# Substitutions in an antibody against a putative pterin-4-alpha-carbinolamine dehydratase

Our target is a putative pterin-4-alpha-carbinolamine dehydratase: MAKLDTSTIEAALADLPGWTLAEDGLSIARSYKFRDFNAAFGFMGRVALMAEKMDHHPEWFNVYNKVDVTLTTHSDGGVTQKDIDLARFIEAIKS

We start from this antibody Fv, with each chain numbered sequentially: VH: QVQLVQSGGGLVKPGGSLRLSCAASGFNINEFRTSWIRQAPGKGLEWVSDIQGKEGKTEYADFVKGRLTISRDNVKNSMYLHMNSLRVEDTAVYYCARQNSPFDVWGQGTLVTVSA VL: EIVMTQSPGTLSLSPGETATLSCRASQMINEDYVAWYQQRRGQAPRLLIYGGDIHSTDTPDRFRGSGSGTDFILTISRLEPEDFAVYYCQYYKKSLYTFGQGTKLEIK

Computed backbone of the complex, before any changes:
């Protein structure tokens, strides 16, 4: 899996509103806010199942109804198609 | 730490030329789309032009057509707006802004006054 | 092309009150592409909210974005003196000049 160039990442992020590129260009991130902890944890559970199936896991942080998600591919030192694919899955299940 | 610092504005007569500068620090200007946005006195925000990060592809608003040119110097980590054939209606504060999804970093603004 | 129309043009309120600023799109849009900017007098705009309701860095919790379809709202609870400024909405998918015309929030 090869690190994507910034033009490819920019094109992908144009269809992933709310997702941003880190200052060093090596990760993408989005924050989510839910009604309550139940909704936030349910969201994380669904993401976790897909992450395990893909063998590609987010860096994330949860406090009550807030979930901060960061995606990067450590073995390739930046953003790869796996990060984009997981971001798209996460967007498909939020609600 | 992330910022855009502008320079190069001033007073110029109609038909004149000016170059605006926008220097980035805390990020590489060739990794993000960067735009020029202007604001006439007492008016709202109007997008002028942008330059794509890596490949440097440029886009311009229709009212600019052929008069203003955006460029970038990756060594100086800076973007420029080359302004030619200036008109009185080009009088505005010109901002440079980084696009990371929407415009998340803005320069402080540079006033351009076009007056006979 | 999508036009963003803000109302009211000017809103006069006192500190401690709640401001409701409206932004209407000329056709239905995905609310996740709506952003809000604050511009204090003599300053550059700064991003407050993007992705519909995501706070940019250092945006106070009293700022909230909401809405869907064609109608979007910025709510500012418990107004502070520094909140009296001009606010712009923006649709930021494919249209690089789709800012609303601004709402001036002024102290009564």
């Amino acid at each position: 899996m090869a690190k994507l160039d910034t033009s490819t990442i920019e094109a992908a992020l144009a269809d992933l509103p709310g997702w941003t590129l880190a200052e060093d260009g090596l990760s993408i991130a989005r924050s989510y806010k839910f009604r309550d902890f139940n909704a936030a944890f349910g969201f994380m559970g669904r993401v976790a199942l897909m992450a395990e199936k893909m063998d590609h896991h987010p860096e994330w942080f949860n406090v009550y109804n807030k979930v901060d998600v960061t995606l990067t591919t450590h073995s390739d030192g930046g953003v790869t198609q796996k990060d984009i694919d997981l971001a798209r899955f996460i967007e498909a299940i939020k609600s | 730490q992330v910022q855009l610092v502008q320079s190069g504005g001033g007073l110029v007569k109609p038909g004149g030329s000016l170059r605006l500068s926008c220097a980035a620090s805390g990020f590489n200007i060739n990794e993000f789309r960067t735009s020029w946005i202007r604001q006439a006195p007492g008016k709202g925000l109007e997008w002028v032009s942008d330059i794509q990060g890596k490949e440097g592809k440029t886009e311009y608003a229709d009212f600019v057509k052929g008069r203003l040119t955006i460029s970038r110097d990756n060594v100086k980590n800076s973007m420029y707006l080359h302004m030619n054939s200036l008109r009185v209606e080009d009088t505005a504060v010109y901002y440079c802004a980084r696009q990371n999804s929407p415009f998340d970093v803005w320069g402080q603004g540079t006033l351009v006054t076009v007056s006979a | 092309e999508i036009v963003m129309t803000q109302s009211p043009g000017t809103l006069s309120l006192s500190p401690g009150e709640t401001a409701t600023l409206s932004c209407r799109a000329s056709q239905m849009i995905n609310e996740d592409y709506v952003a809000w900017y604050q511009q204090r007098r003599g300053q550059a705009p700064r991003l407050l909210i993007y992705g519909g309701d995501i706070h940019s860095t250092d945006t106070p919790d009293r700022f909230r974005g909401s809405g869907s379809g064609t109608d979007f709202i910025l709510t500012i609870s418990r107004l502070e003196p520094e909140d009296f400024a001009v606010y712009y909405c923006q649709y930021y998918k494919k249209s690089l000049y789709t800012f609303g015309q601004g709402t001036k929030l002024e102290i009564k």

All structures and outcomes here are computed predictions, so real binding may differ.

## Heavy E31Y + light D32I + light G51W

We begin with heavy E31Y + light D32I + light G51W, and predicted affinity decreases sharply. In the starting design, our baseline, light Asp32 forms a salt bridge with target Lys94, which isoleucine cannot make. The other two positions only graze the target. The variant cannot be placed reliably, so its contacts are unknown.

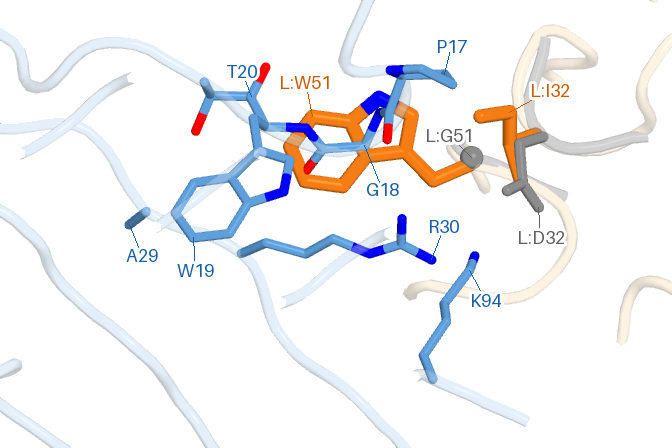
Light D32I + G51W, overlaid on the earlier pose near target Pro17, Arg30 and Lys94, with old side chains gray, new ones orange and target residues blue. Throughout, dashed lines are the polar contacts of just the one model drawn; the text counts only contacts that most of the models share.

## Heavy E31R + heavy K54D + light Y50R

With heavy E31R + heavy K54D + light Y50R, predicted affinity increases. Both heavy positions previously made only glancing contact. Now Arg31 in CDR-H1 hydrogen-bonds to the backbone of target Asp24, and Asp54 in CDR-H2 to target Thr6. A positive charge plausibly suits the target's acidic Glu23 and Asp24 better than glutamate does. In the framework, light Arg50 keeps tyrosine's contact with target Thr20, while light Lys93 gains a salt bridge to target Asp15. We carry all three substitutions forward.

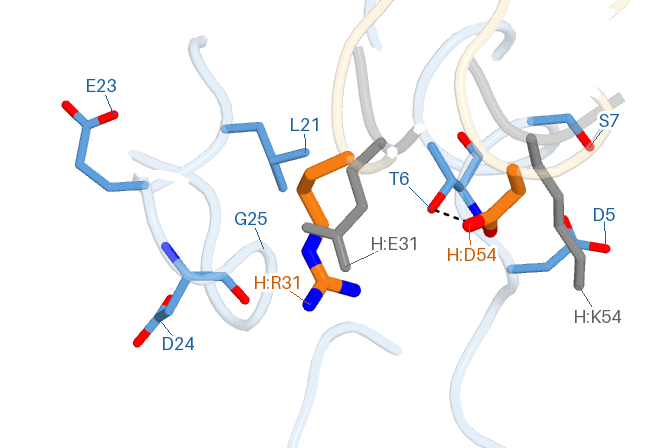
Heavy E31R + K54D beside target Thr6, Glu23 and Asp24.

## Heavy G53R + heavy D54Y + light I54Q

Heavy G53R + heavy D54Y + light I54Q is predicted to be strongly deleterious. It replaces the aspartate bonded to target Thr6 and the isoleucine resting against target Arg30. Bulky neighbors may crowd CDR-H2, but no dependable structure emerges to confirm that.

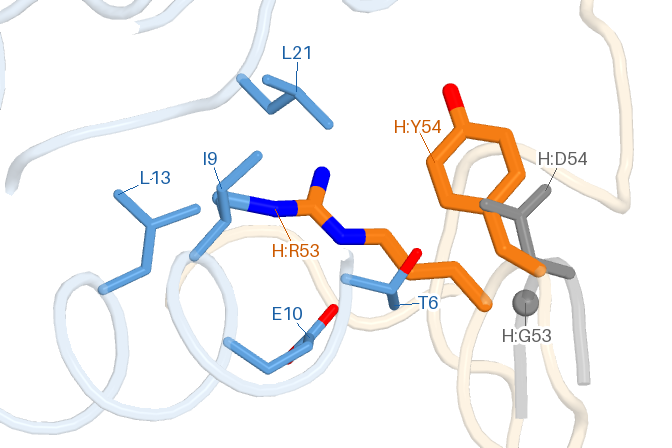
Heavy G53R + D54Y near target Thr6, Ile9 and Glu10.

## Heavy G53A + heavy S101Y + light I54M

Next comes heavy G53A + heavy S101Y + light I54M, and predicted affinity decreases greatly. In CDR-H3, heavy Ser101 bonds to the backbone of target Pro17, whereas tyrosine reaches target Glu10, Leu13 and Ala14. Heavy Ala53 meets target Thr6, and light Met54 touches target Gly18 and Arg30, but the light Lys93 salt bridge disappears. Added contact need not mean a better fit.

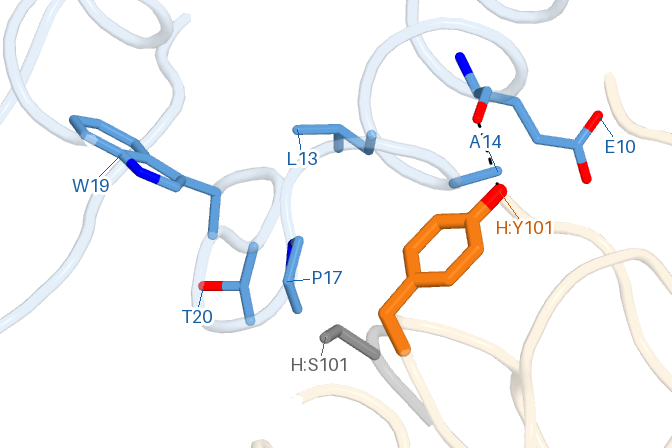
Heavy S101Y among target Glu10, Leu13, Ala14 and Pro17.

## Heavy F32H + D54E

Heavy F32H + D54E is predicted to be highly deleterious. Histidine is more polar than the phenylalanine lying against target Leu21, and glutamate may be too long to reproduce aspartate's bonds to target Thr6. Both ideas are inferences, since the modelled complex is uncertain.

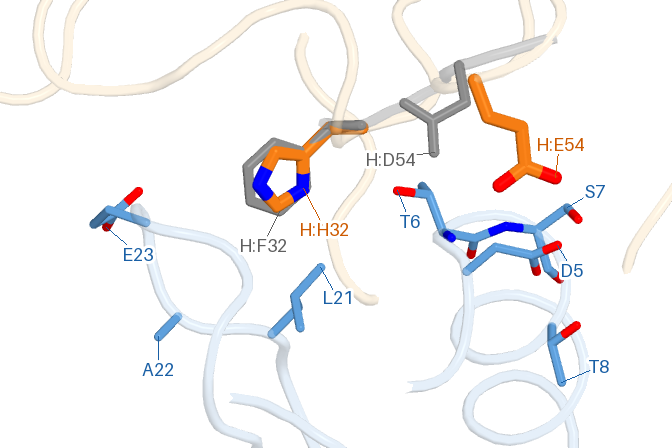
Heavy F32H + D54E, overlaid on the earlier pose near target Thr6 and Leu21.

## Heavy R31E + Q52Y + D54S

For heavy R31E + Q52Y + D54S, predicted affinity decreases. Heavy Glu31 touches target Thr6 instead of bonding to target Asp24, and heavy Ser54 loses aspartate's hydrogen bonds. Heavy Tyr52, like the glutamine before it, only skims target Glu10. The lost bonds are the likely cost.

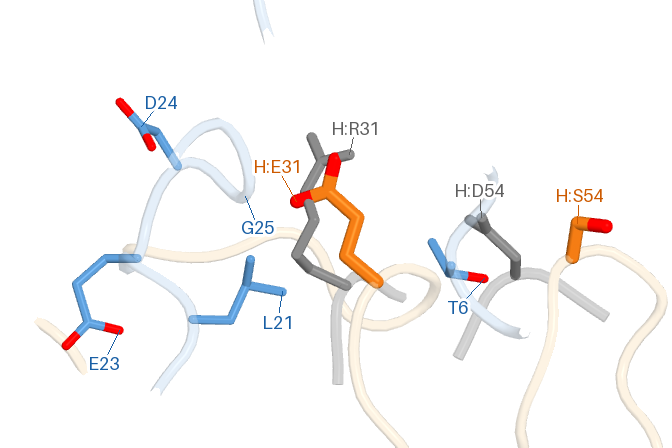
Heavy R31E + D54S with target Thr6, Glu23 and Asp24.

## Heavy Q99R + light R50K + light I54F

Heavy Q99R + light R50K + light I54F brings a large decrease in predicted affinity. Heavy position 99 stays marginal to target Glu10, forming no salt bridge. Light Lys50 has less contact with target Thr20, and light position 54 shifts from target Arg30 to Ser31. Light Tyr33 also loses its backbone bond to target Ala14, suggesting a less well seated light chain.

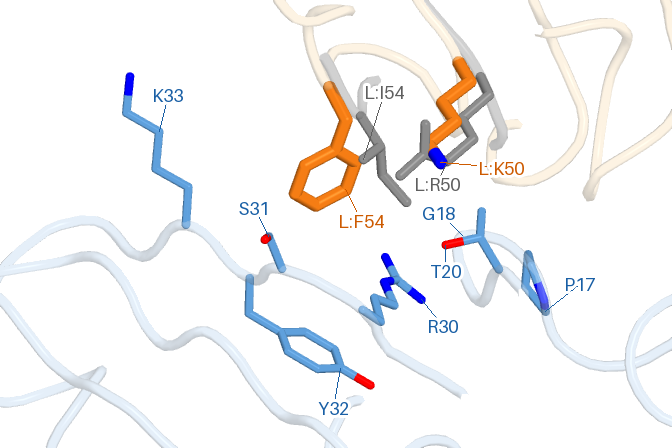
Light R50K + I54F near target Thr20, Arg30 and Ser31.

## Heavy R31K + heavy G53L + light R50Y

When we try heavy R31K + heavy G53L + light R50Y, predicted affinity decreases steeply. Lysine keeps the charge but loses the bond to target Asp24. Leucine presses against target Thr6, Ser7 and Glu10, while heavy Asp54 loses a bond to that threonine, perhaps through crowding. Light Tyr50 recovers its original contacts.

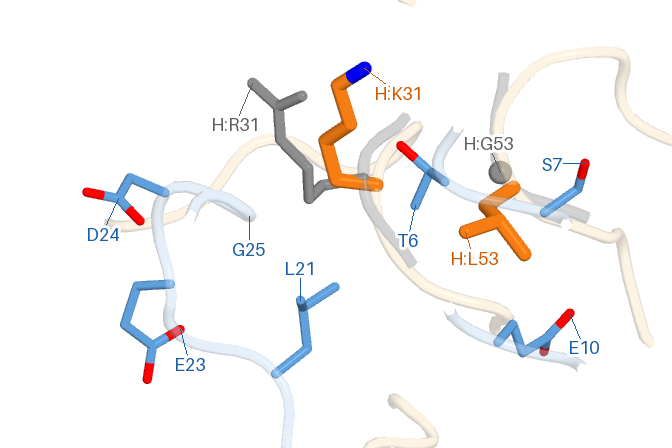
Heavy R31K + G53L beside target Thr6, Glu10 and Asp24.

## Light L96S + Y97F

Light L96S + Y97F is predicted to be beneficial. Neither CDR-L3 position touches the target consistently, before or after, so the contacts do not explain this result. Both substitutions join the baseline.

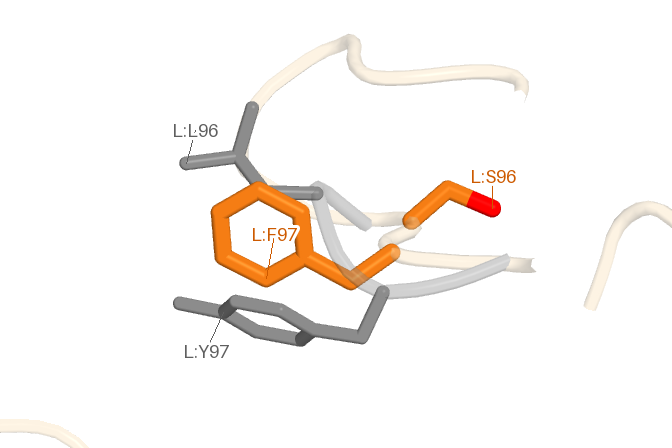
Light L96S + Y97F, with the old binder overlaid on the new pose and no target residue close enough to draw.

## Heavy Q52H + heavy E55P + light R50G

Heavy Q52H + heavy E55P + light R50G is predicted to be neutral. Histidine preserves the hydrogen bond that heavy Gln52 now makes to target Glu10, and proline, like glutamate, only brushes target Ser7. Glycine gives up contact with target Thr20. Heavy Gly53 gains a bond to target Glu10 as heavy Asp54 loses one to target Thr6, so the effects may cancel. The baseline stays.

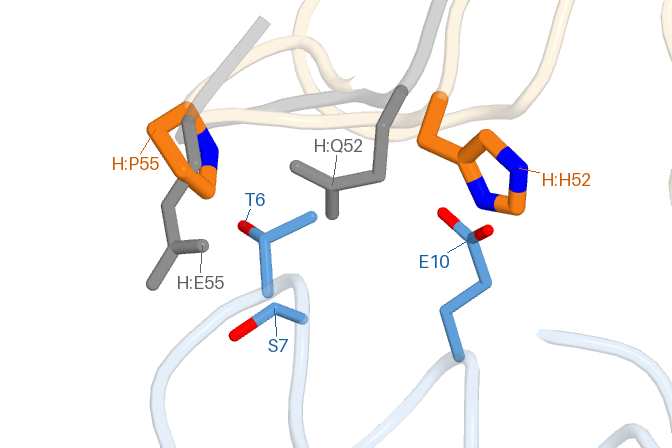
Heavy Q52H + E55P near target Thr6, Ser7 and Glu10.

## Heavy F27R + E55K + S101N

With heavy F27R + E55K + S101N, predicted affinity increases. Heavy Ser101 only grazes the target in this baseline, but asparagine hydrogen-bonds to the backbone of target Leu13, Leu16 and Trp19 and lies against Pro17. Its amide both donates and accepts hydrogen bonds, which probably suits this exposed backbone. Heavy Lys55 settles against target Ser7, while heavy Arg27 loses phenylalanine's faint contact with target Glu23. We keep all three, though we cannot separate their contributions.

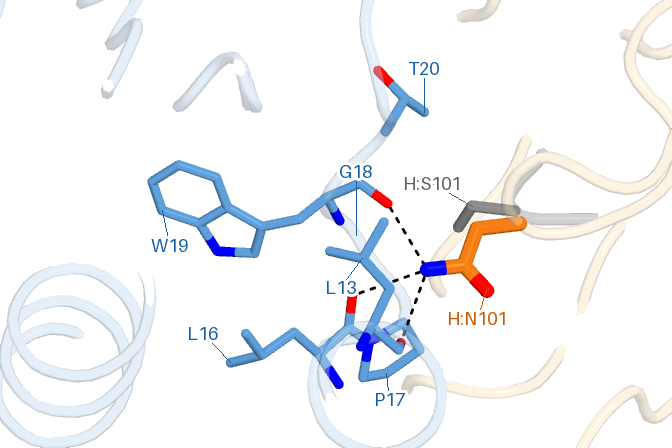
Heavy S101N among target Leu13, Leu16, Pro17 and Trp19.

## Heavy R33Y + light D32E + light Y92N

Heavy R33Y + light D32E + light Y92N is predicted to be severely deleterious. Heavy position 33 loses its salt bridge to target Glu10. In CDR-L3, light Tyr92 lies against target Pro17 and bonds to its backbone, and asparagine does neither. Light Glu32 gains salt bridges to target Arg30 and Lys94, apparently too little compensation.

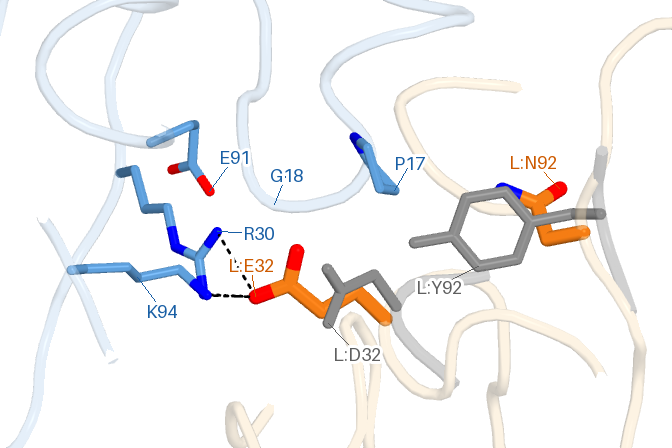
Light D32E + Y92N near target Pro17, Arg30 and Lys94.

## Light Y33L + Y92D

Turning to light Y33L + Y92D, we see predicted affinity decrease sharply. Leucine still touches target Pro17 but lacks the hydroxyl to bond with target Ala14, and aspartate makes no lasting contact. Tyrosine may suit both positions because it offers a ring for proline and a hydroxyl for the backbone.

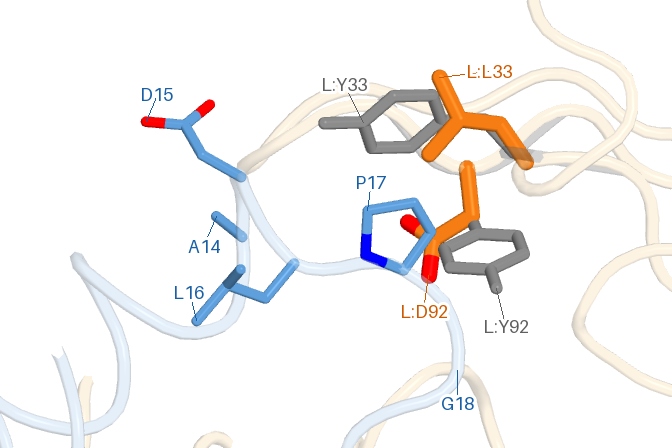
Light Y33L + Y92D beside target Ala14 and Pro17.

## Heavy F32L + light I54S

Heavy F32L + light I54S leaves predicted affinity essentially unchanged. Leucine preserves the hydrophobic contact with target Leu21, while serine largely gives up target Gly18 and Arg30. Heavy Arg31 loses its contacts around target Glu23, but heavy Asn30 gains some nearby, possibly compensating. Neither substitution is kept.

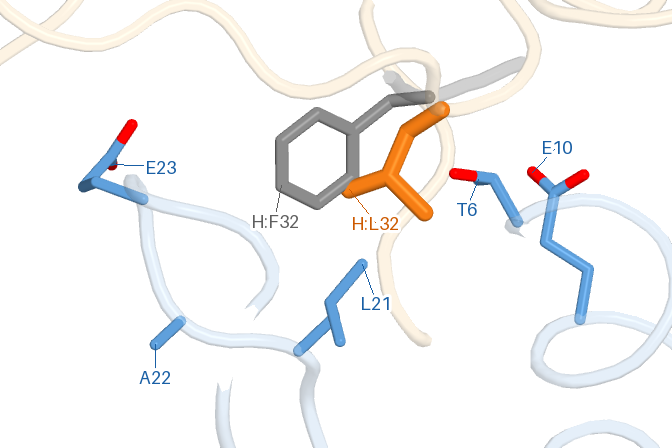
Heavy F32L near target Glu10 and Leu21.

## Light I54H + Y92V

With light I54H + Y92V, predicted affinity decreases greatly. Histidine trades contact with target Gly18 and Arg30 for a hydrogen bond to target Ser31. Valine loses tyrosine's hold on target Pro17, and heavy Asn101 also slips off that proline, which may be the greater cost.

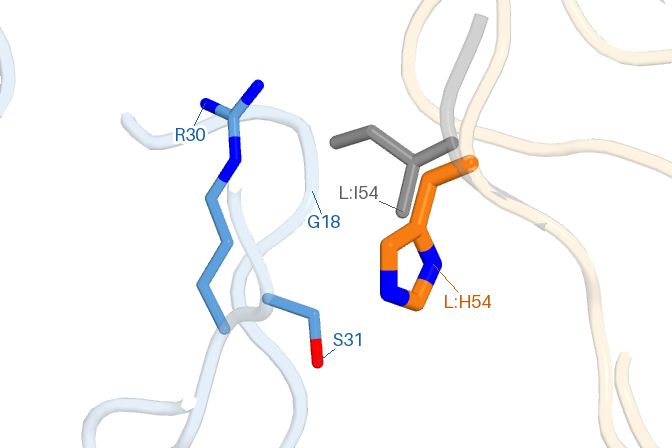
Light I54H beside target Gly18, Arg30 and Ser31.

## The substitutions we carry forward

Our best design combines heavy F27R + E31R + K54D + E55K + S101N with light Y50R + L96S + Y97F, and its predicted affinity is far above the starting design's.

Here is its sequence: VH: QVQLVQSGGGLVKPGGSLRLSCAASGRNINRFRTSWIRQAPGKGLEWVSDIQGDKGKTEYADFVKGRLTISRDNVKNSMYLHMNSLRVEDTAVYYCARQNNPFDVWGQGTLVTVSA VL: EIVMTQSPGTLSLSPGETATLSCRASQMINEDYVAWYQQRRGQAPRLLIRGGDIHSTDTPDRFRGSGSGTDFILTISRLEPEDFAVYYCQYYKKSSFTFGQGTKLEIK

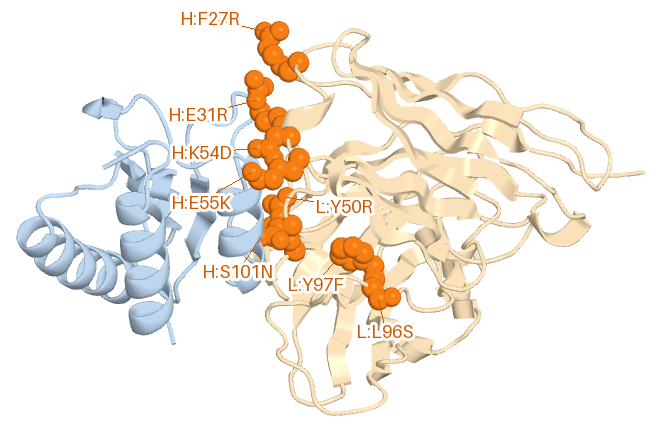
The final complex, with the target pale blue, the binder pale orange and substituted side chains as orange spheres.

## What this target wants

The predictions favor hydrogen bonds to the target backbone from Leu13 to Leu21, supplied by asparagines at heavy 100 and 101 and tyrosines at light 33 and 92, whose rings also meet target Pro17. They favor arginines at heavy 31, 33 and 98, facing target Asp24, Glu10 and Glu23, along with aspartate at heavy 54 beside target Thr6 and a hydrophobic residue at heavy 32 against target Leu21.

They argue against replacing light Tyr92, enlarging heavy Gly53 or putting a bulky ring at heavy 101. Light 50 and 54 appear to tolerate small residues, although other replacements there occur in poorer variants. These preferences are inferred from combined substitutions, and those for heavy 98 and 100 rest on modelled contacts alone.